The starting design is a 70-residue minibinder that rests two helices against a putative bacterial 4-hydroxy-4-methyl-2-oxoglutarate aldolase.

Target sequence: MITPNKTAEILGKFPTATIYEAAGKVGDMSPNIRPIVPEKSLSGIAYTVKIFPNDTKAVILALEEAPKGSVLVIDAGGTNRSAVWGGSSSLVSSIRGIAGCVTNGSVRDVRELIKIGIPVYAAGISPRGTLKNHEGWSKKTISVGGVSISTGDYIIADEDGVLVVEASMGIKLCELAEKQFEAEHLREKRIKMGETLSTILGIEKSGN

Starting binder: MKKEKLTKAEKENVVLYTAQQVDEQGLDYEEALEVGKEYLEESYGIEEMDEEFKEMLKERLKEQEEERKR

The predicted pose of the binder on its target:
């Protein structure tokens, strides 16, 4: 028996591209959601937040409520004009054990975010702030980066982007990702030994 | 730092994640309680389950089973 945090930790040992292949080529967010904190990979359990337009009270409440190991996945409502995450959010995260942030919105305080070191993935950077008057919504199924996310799903991210693993598939995918990783290692050995990539992948060449 | 008491919302979070493991791992109720206890500690530093948490977990598992039958 293992906890969701342990499953996320195991999945986080693999590159997102490896997990993508192992998962059957699903779960990848739109490539415009990029790492803001360089060289900081992310693994954790989605805690979904949908903000009221231009209002981040919901984000603040989630930072206080979410379990240790959570990744706040923030639906900013179809715009990245305002920052929905900044230095204070990353600092709170480092203290409370929030694993990171993924949003289709913007973030700010980039120098401070990098210094704090909590992984942040976003669609933009803007100094523009928000209001803090409306509770918004938490733990609802949302869409970020063209992928549906429910609270409890696994979030894995690295320099290639963000991958969502459905909660029901997490443990199975740990096993499949290990097999995929081993197959990729074997492929590398075959290439170094002189095999062509078309041979390794079983790609048919035109009738010559 | 350990918390001494969880809010209902915090208990709901742990109940949700624990219930998801029942289906994924094929747990019986006693195994679900063991996972829930470990996750409470990992998430919030709470070492003991209270009766409210156990009742919330039982209710969630019942709902989850009904959802599968639809």
């Amino acid at each position: 028996m293992i906890t969701p945090n342990k499953t996320a930790e195991i999945l986080g040992k693999f590159p997102t591209a490896t997990i993508y292949e192992a998962a059957g080529k699903v779960g990848d967010m739109s490539p415009n959601i990029r790492p803001i904190v360089p060289e900081k990979s992310l693994s954790g359990i989605a805690y979904t937040v949908k903000i009221f337009p231009n209002d981040t009270k919901a984000v603040i409440l989630a930072l206080e409520e979410a379990p240790k190991g959570s990744v706040l996945v923030i639906d900013a409502g179809g715009t990245n004009r305002s920052a929905v995450w900044g230095g204070s959010s990353s600092l709170v995260s480092s203290i409370r054990g929030i694993a990171g942030c993924v949003t289709n919105g913007s973030v700010r305080d980039v120098r401070e975010l990098i210094k704090i070191g909590i992984p942040v993935y976003a669609a933009g950077i803007s100094p523009r702030g928000t209001l803090k008057n409306h509770e918004g919504w938490s733990k609802k199924t949302i869409s970020v980066g063209g992928v549906s996310i429910s609270t409890g799903d696994y979030i894995i991210a690295d320099e290639d982007g963000v991958l969502v693993v459905e909660a029901s598939m997490g443990i199975k995918l740990c096993e499949l990702a290990e097999k995929q990783f081993e197959a990729e290692h074997l492929r590398e050995k075959r290439i170094k030994m002189g095999e062509t990539l078309s041979t390794i992948l079983g790609i048919e060449k035109s009738g010559n | 730092m350990k918390k001494e008491k969880l809010t209902k919302a915090e208990k709901e979070n742990v109940v949700l994640y624990t219930a998801q493991q029942v289906d994924e791992q094929g747990l019986d109720y006693e195994e679900a309680l063991e996972v829930g206890k470990e996750y409470l500690e990992e998430s919030y530093g709470i070492e003991e389950m209270d009766e409210e948490f156990k009742e919330m977990l039982k209710e969630r598992l019942k709902e989850q089973e009904e959802e599968r039958k639809r």

Binder helix 1 runs across target Ile45, Pro67, Thr151 and Gly152 and reaches Ile171. Helix 2 follows the target's N-terminal stretch, Met1 to Asn5, and ends beside the loop bearing Pro67 and Lys68. All structures and binding outcomes here are model predictions, and experiments might show something different. Each candidate makes one swap in the best design so far, the incumbent.

N13D changes a helix 1 asparagine that touches target Pro67 and hydrogen-bonds to Lys139 and the Glu65 backbone. Once the swap is made, the binder is predicted to grip far more loosely than the starting design. No reliable pose emerges. Aspartate has nearly the same shape but lacks the amide NH2, so it probably cannot satisfy the target's backbone carbonyl.

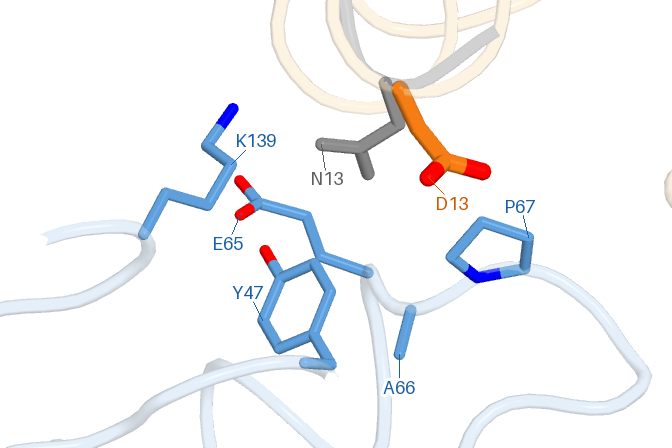
N13D laid onto the earlier pose, with the old side chain gray, the new one orange, and target residues including Glu65, Pro67 and Lys139 blue. Each close-up shows one of several predicted models, with close polar atoms joined by dashes; some don't hold up in repeat predictions, and the text doesn't count them.

Q25N shortens a helix 1 glutamine that contacts target Met1 and Ile171 and hydrogen-bonds to the Ile2 backbone. Predicted affinity for Q25N: severely compromised. The binder's placement becomes uncertain. The amide survives, but with one methylene fewer it may fall short of that backbone.

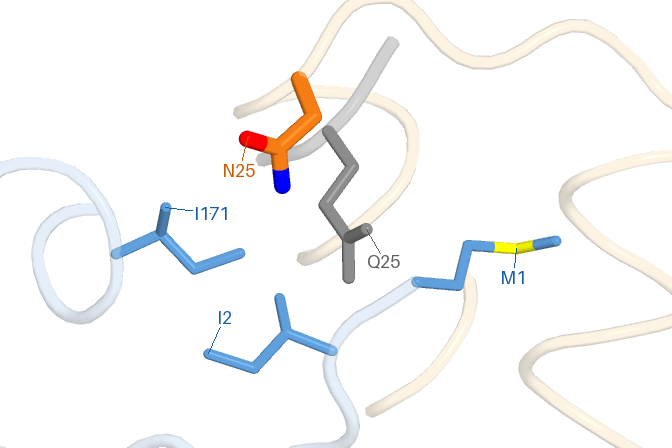
Q25N beside target Met1, Ile2 and Ile171.

Y39I replaces a helix 2 tyrosine lying against target Thr3, Pro4 and Ile45. Modelled in complex with the target, this variant appears to be a far stronger binder, and it becomes the incumbent. Ile39 keeps Thr3 and Pro4 but gives up Ile45, while binder Tyr17, Glu24 and Glu42 each lose a hydrogen bond. A compact side chain may fit more easily, though the contacts do not explain the gain.

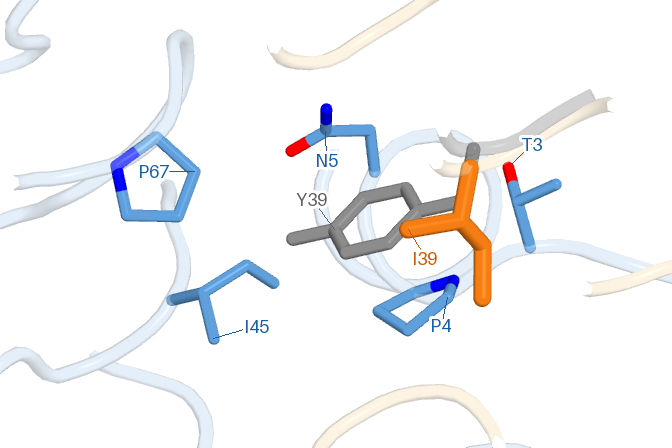
Y39I with target Thr3, Pro4 and Ile45.

S43D alters a helix 2 serine that meets target Pro67 and shares a backbone-to-backbone hydrogen bond with Lys68. Relative to the incumbent, the swap greatly weakens the predicted association. No dependable pose is found. Where the two backbones approach so closely, a larger, charged group is probably hard to accommodate.

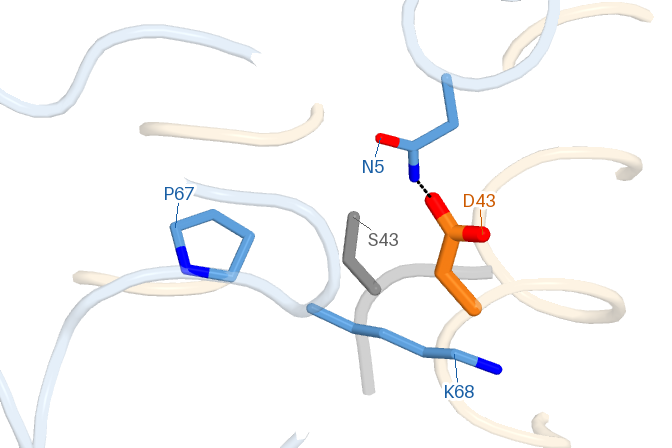
S43D near target Asn5, Pro67 and Lys68.

V35M lengthens a helix 2 valine whose only partner is target Met1. The computed binding outlook is positive, and the swap is carried forward with Y39I. Met35 reaches along target Met1, Ile2 and Thr3, suggesting that a flexible hydrophobic chain covers this stretch better than a short, branched one.

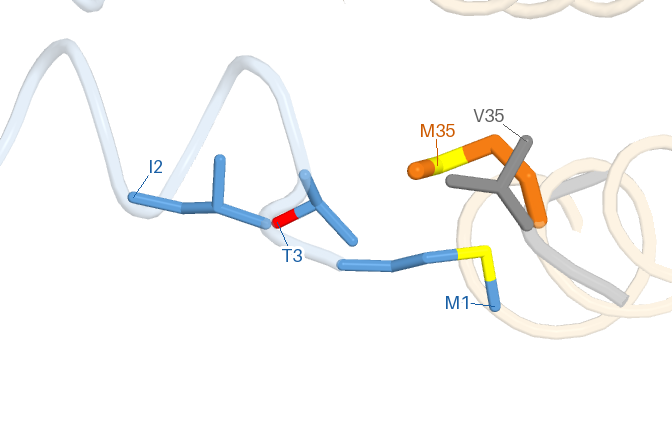
V35M alongside target Met1, Ile2 and Thr3.

Q25R replaces the glutamine that, in the incumbent, touches target Ile171 and bonds to the Ile2 backbone. With arginine in place, the binder is expected to hold the target more loosely. Arg25 retains both contacts, but binder Met35 loses target Ile2. The added bulk and charge may unsettle the fit around the target's N-terminus.

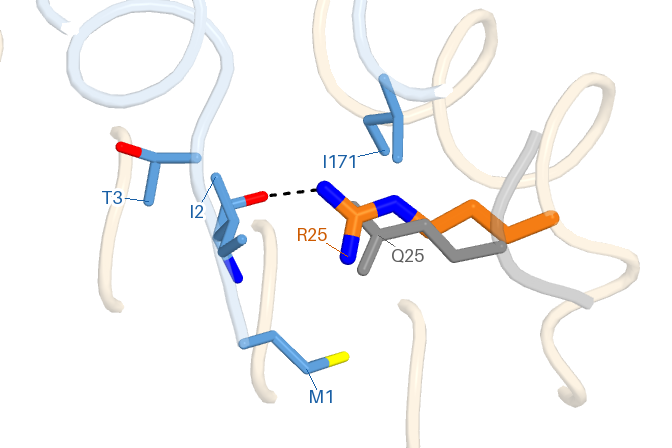
Q25R with target Met1, Ile2, Thr3 and Ile171.

E10M removes the charge from a helix 1 glutamate that only grazes target Glu64 and Glu65. Predicted affinity for E10M: essentially unaltered, so the incumbent stays. Met10 finds no lasting partner, and a salt bridge appearing between binder Glu4 and target Arg96 brings no evident benefit. Position 10 seems peripheral.

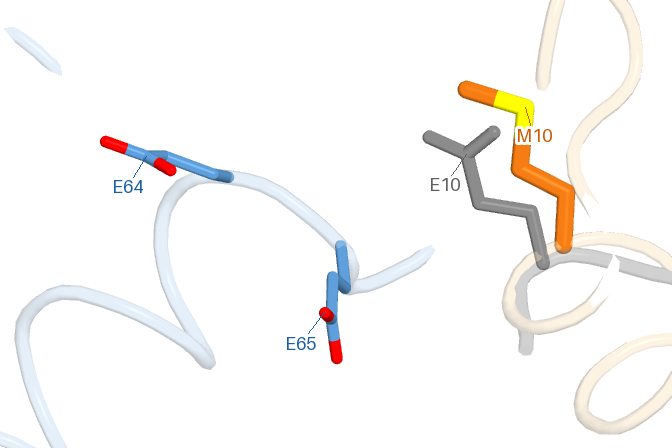
E10M near target Glu64 and Glu65.

Y17T exchanges a helix 1 tyrosine that spans target Ile45, Pro67, Thr151 and Gly152. The modelled variant looks like a much weaker binder. Thr17 touches only target Pro4, while binder Leu16 loses Thr151 and Met35 loses Ile2. Threonine is probably too small to fill the space the ring occupies at the centre of the site.

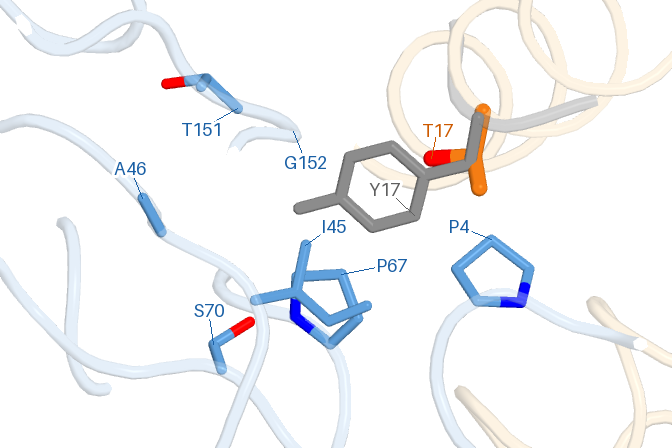
Y17T among target Pro4, Ile45, Pro67, Thr151 and Gly152.

N13E puts glutamate where asparagine links the target's Glu65 backbone and Lys139, next to Pro67. Compared with the incumbent, the computed association is far weaker. The complex has no trustworthy pose. Both acids fare badly despite the nearby lysine, which suggests that position 13 needs a neutral hydrogen-bond donor and that extra reach is no substitute.

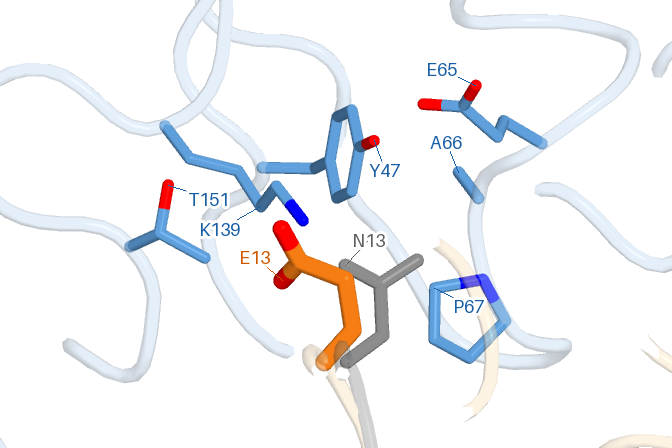
N13E laid onto the earlier pose, with target Glu65, Pro67 and Lys139.

Y44N changes a helix 2 tyrosine that covers target Ala66 and Pro67 and hydrogen-bonds to the Glu65 backbone. The predicted binding outlook is strongly negative. Asn44 makes no persistent contact, and neighbouring Ser43 loses its backbone bond to target Lys68. New polar links, from binder Glu10 to target Arg96 and binder Glu42 to target Asn5, apparently cannot replace the ring's hold on this loop.

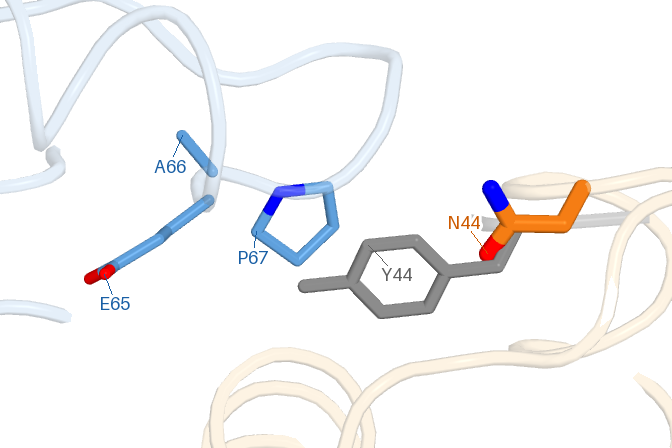
Y44N beside target Glu65, Ala66 and Pro67.

Y44L puts leucine in place of that same tyrosine over target Glu65 to Pro67. Once this swap is made, the expected grip is far looser than the incumbent's. The binder cannot be placed with confidence. Since neither a small amide nor an aliphatic group serves, the position probably depends on tyrosine's combination of reach, flat surface and hydroxyl.

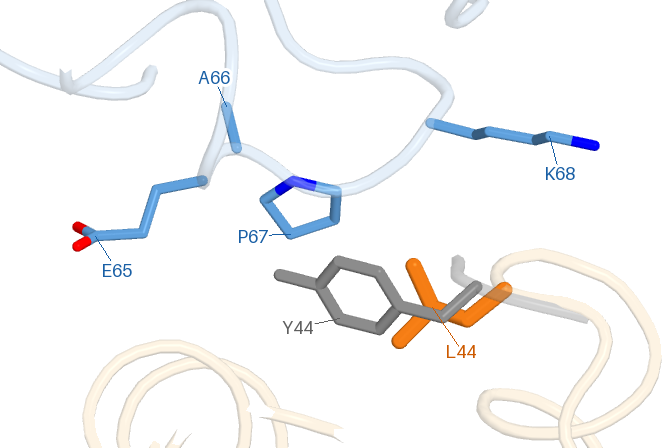
Y44L laid onto the earlier pose, with target Glu65 through Lys68.

Q25M substitutes methionine for the glutamine that bonds to the target's Ile2 backbone and leans on Ile171. Predicted affinity for Q25M: heavily compromised. The binder adopts a different pose, with Met25 against target Lys50 and Trp137. Taken with the asparagine and arginine candidates, this suggests that the original site prefers a neutral polar group at glutamine's length.

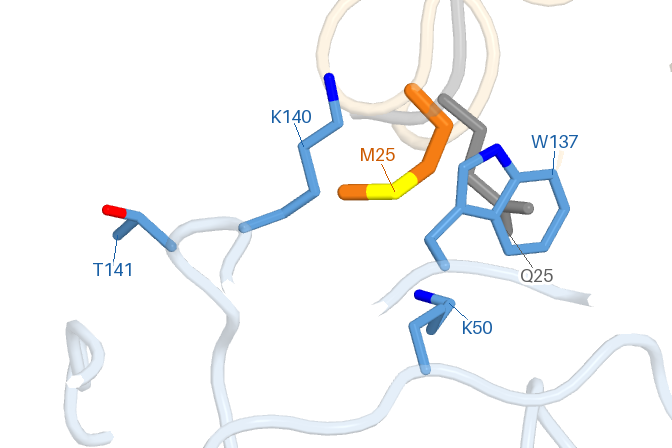
Q25M with the old binder laid onto the new pose, near target Lys50 and Trp137.

Q20I replaces a helix 1 glutamine that hydrogen-bonds to the backbone of target Thr151. In the modelled complex the variant seems a stronger binder, and it becomes the incumbent. Ile20 only skims target Thr151, Gly152 and Ala167, and binder Met35 loses Ile2. These contacts leave the gain unexplained, although a nonpolar side chain may be cheaper to shield from water here.

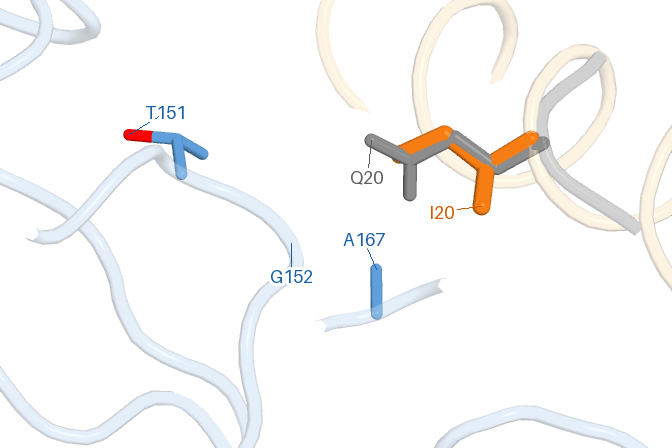
Q20I near target Thr151, Gly152 and Ala167.

M35D puts an acid where methionine now lies along target Met1 and Thr3. Relative to the incumbent, it sharply weakens the predicted association. Asp35 keeps only Met1, and binder Glu31 loses that same partner, although Ile39 picks up Thr3. As with the comparison to valine, length and nonpolar surface seem to matter, and partly burying a charge probably adds a penalty.

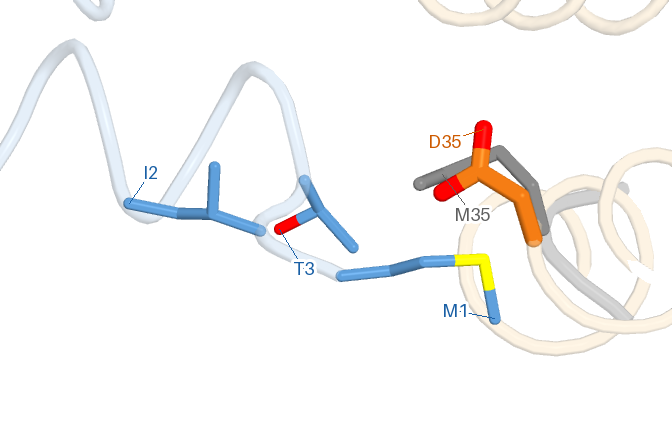
M35D alongside target Met1, Ile2 and Thr3.

S43E lengthens the serine that sits against target Pro67 and bonds to the Lys68 backbone. The computed binding outlook is strongly negative. Glu43 preserves both contacts, but binder Leu16, Glu31 and Tyr44 lose target Thr151, Met1 and Ala66 respectively, while Met35 gains Ile2 and Ile39 gains Thr3. Like aspartate, glutamate may suit this close approach poorly, though size and charge cannot be separated as causes.

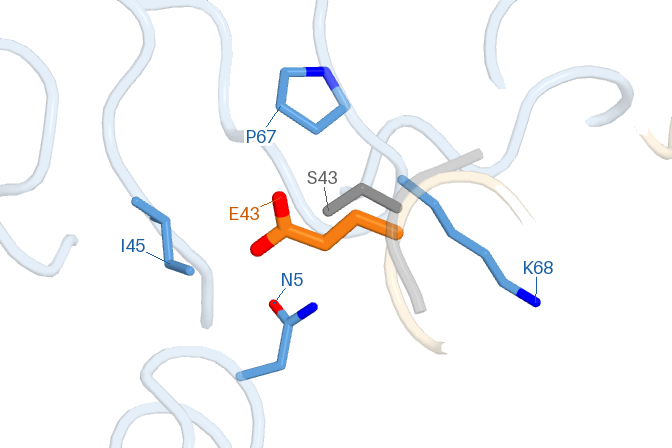
S43E with target Asn5, Ile45, Pro67 and Lys68.

Q21L makes a nonpolar residue of the helix 1 glutamine resting on target Pro4. With this swap, the binder is predicted to grip more loosely than the incumbent. Leu21 still meets Pro4, binder Tyr17 trades target Thr151 for Pro4, and Glu24 gains a bond to the target's Ile171 backbone. The branched side chain may fit awkwardly, but the contacts give no clear cause.

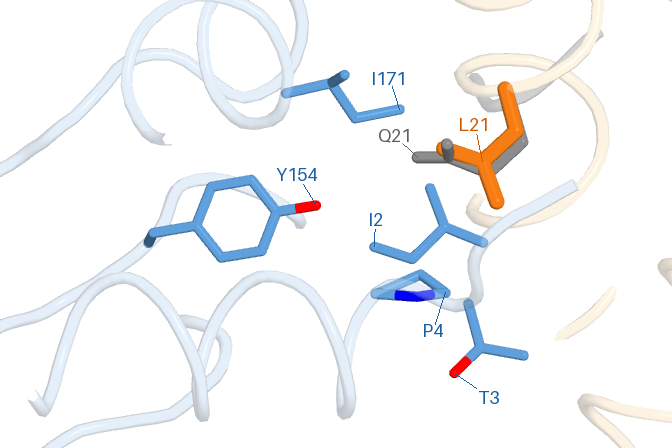
Q21L among target Pro4, Tyr154 and Ile171.

E31R reverses the charge of a helix 2 glutamate that touches target Met1. Predicted affinity for E31R: about the same, and the swap is not kept. Arg31 touches Met1 too, with nothing changing elsewhere, so this contact probably depends little on charge.

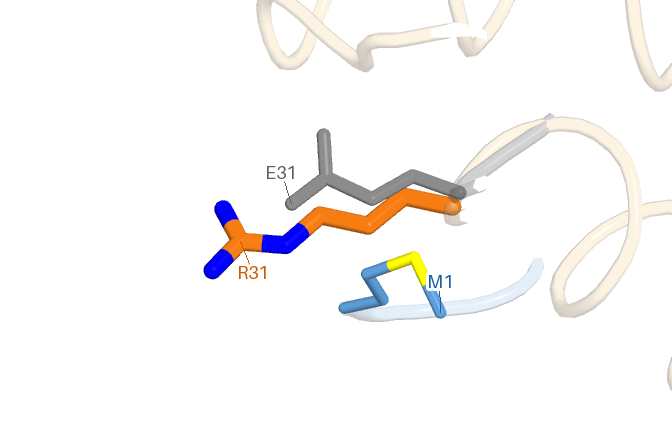
E31R beside target Met1.

Q21S shrinks the glutamine next to target Pro4 to a serine. Modelled with the target, the variant seems no different as a binder, and the incumbent stands. Ser21 only brushes Pro4. Binder Tyr17 loses target Thr151 and Gly152, while Glu24 gains bonds to the target backbone at Gly170 and Ile171. These changes may offset each other, and a small polar residue appears better tolerated here than leucine.

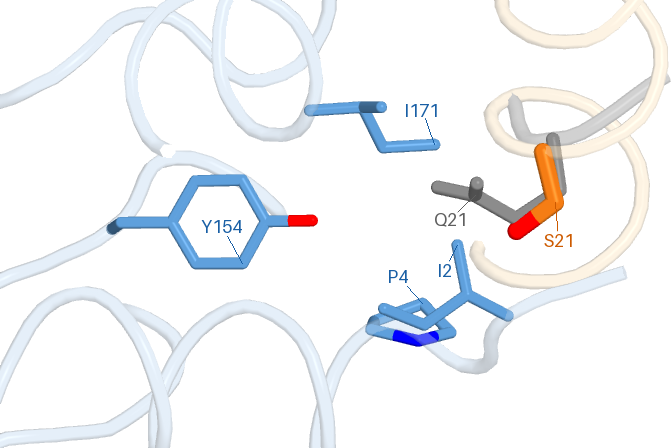
Q21S among target Ile2, Pro4, Tyr154 and Ile171.

The best design of the series carries Q20I, V35M and Y39I. It has a confidently modelled interface and is predicted to bind far better than the start.

Final binder: MKKEKLTKAEKENVVLYTAIQVDEQGLDYEEALEMGKEILEESYGIEEMDEEFKEMLKERLKEQEEERKR

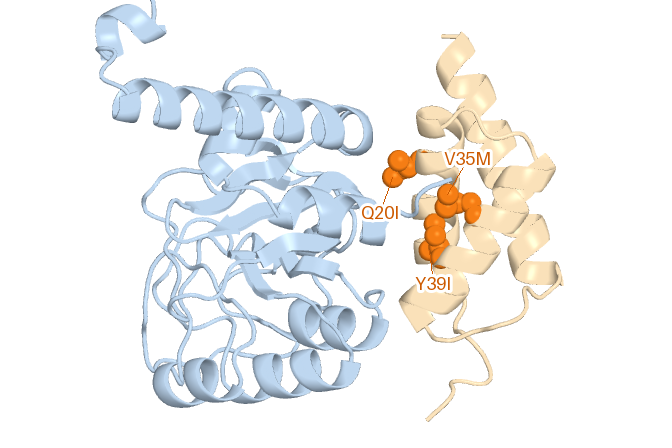
The whole final complex, with the target pale blue, the binder pale orange, and the side chains of Ile20, Met35 and Ile39 as orange spheres.

Against this target, the predictions favor a binder that surrounds target Pro67 while holding the N-terminal stretch. Around Pro67, they favor tyrosines at binder positions 17 and 44 for broad ring contact, asparagine at 13 to bond with the target's Glu65 backbone, and a small, uncharged serine at 43 where the backbones meet. Along the N-terminus, they favor glutamine at binder position 25 to reach the Ile2 backbone, a long hydrophobic methionine at 35, and isoleucine over tyrosine at 39. Isoleucine is also preferred to glutamine at 20, so keeping every hydrogen bond is no guarantee of better predicted binding.

Binder positions 10 and 31 tolerate the changes in charge tried, and 21 accepts glutamine or serine better than leucine. The predictions argue against acids at 13, 35 and 43, smaller nonaromatic residues at 17 and 44, and a shorter, positively charged or nonpolar side chain at 25.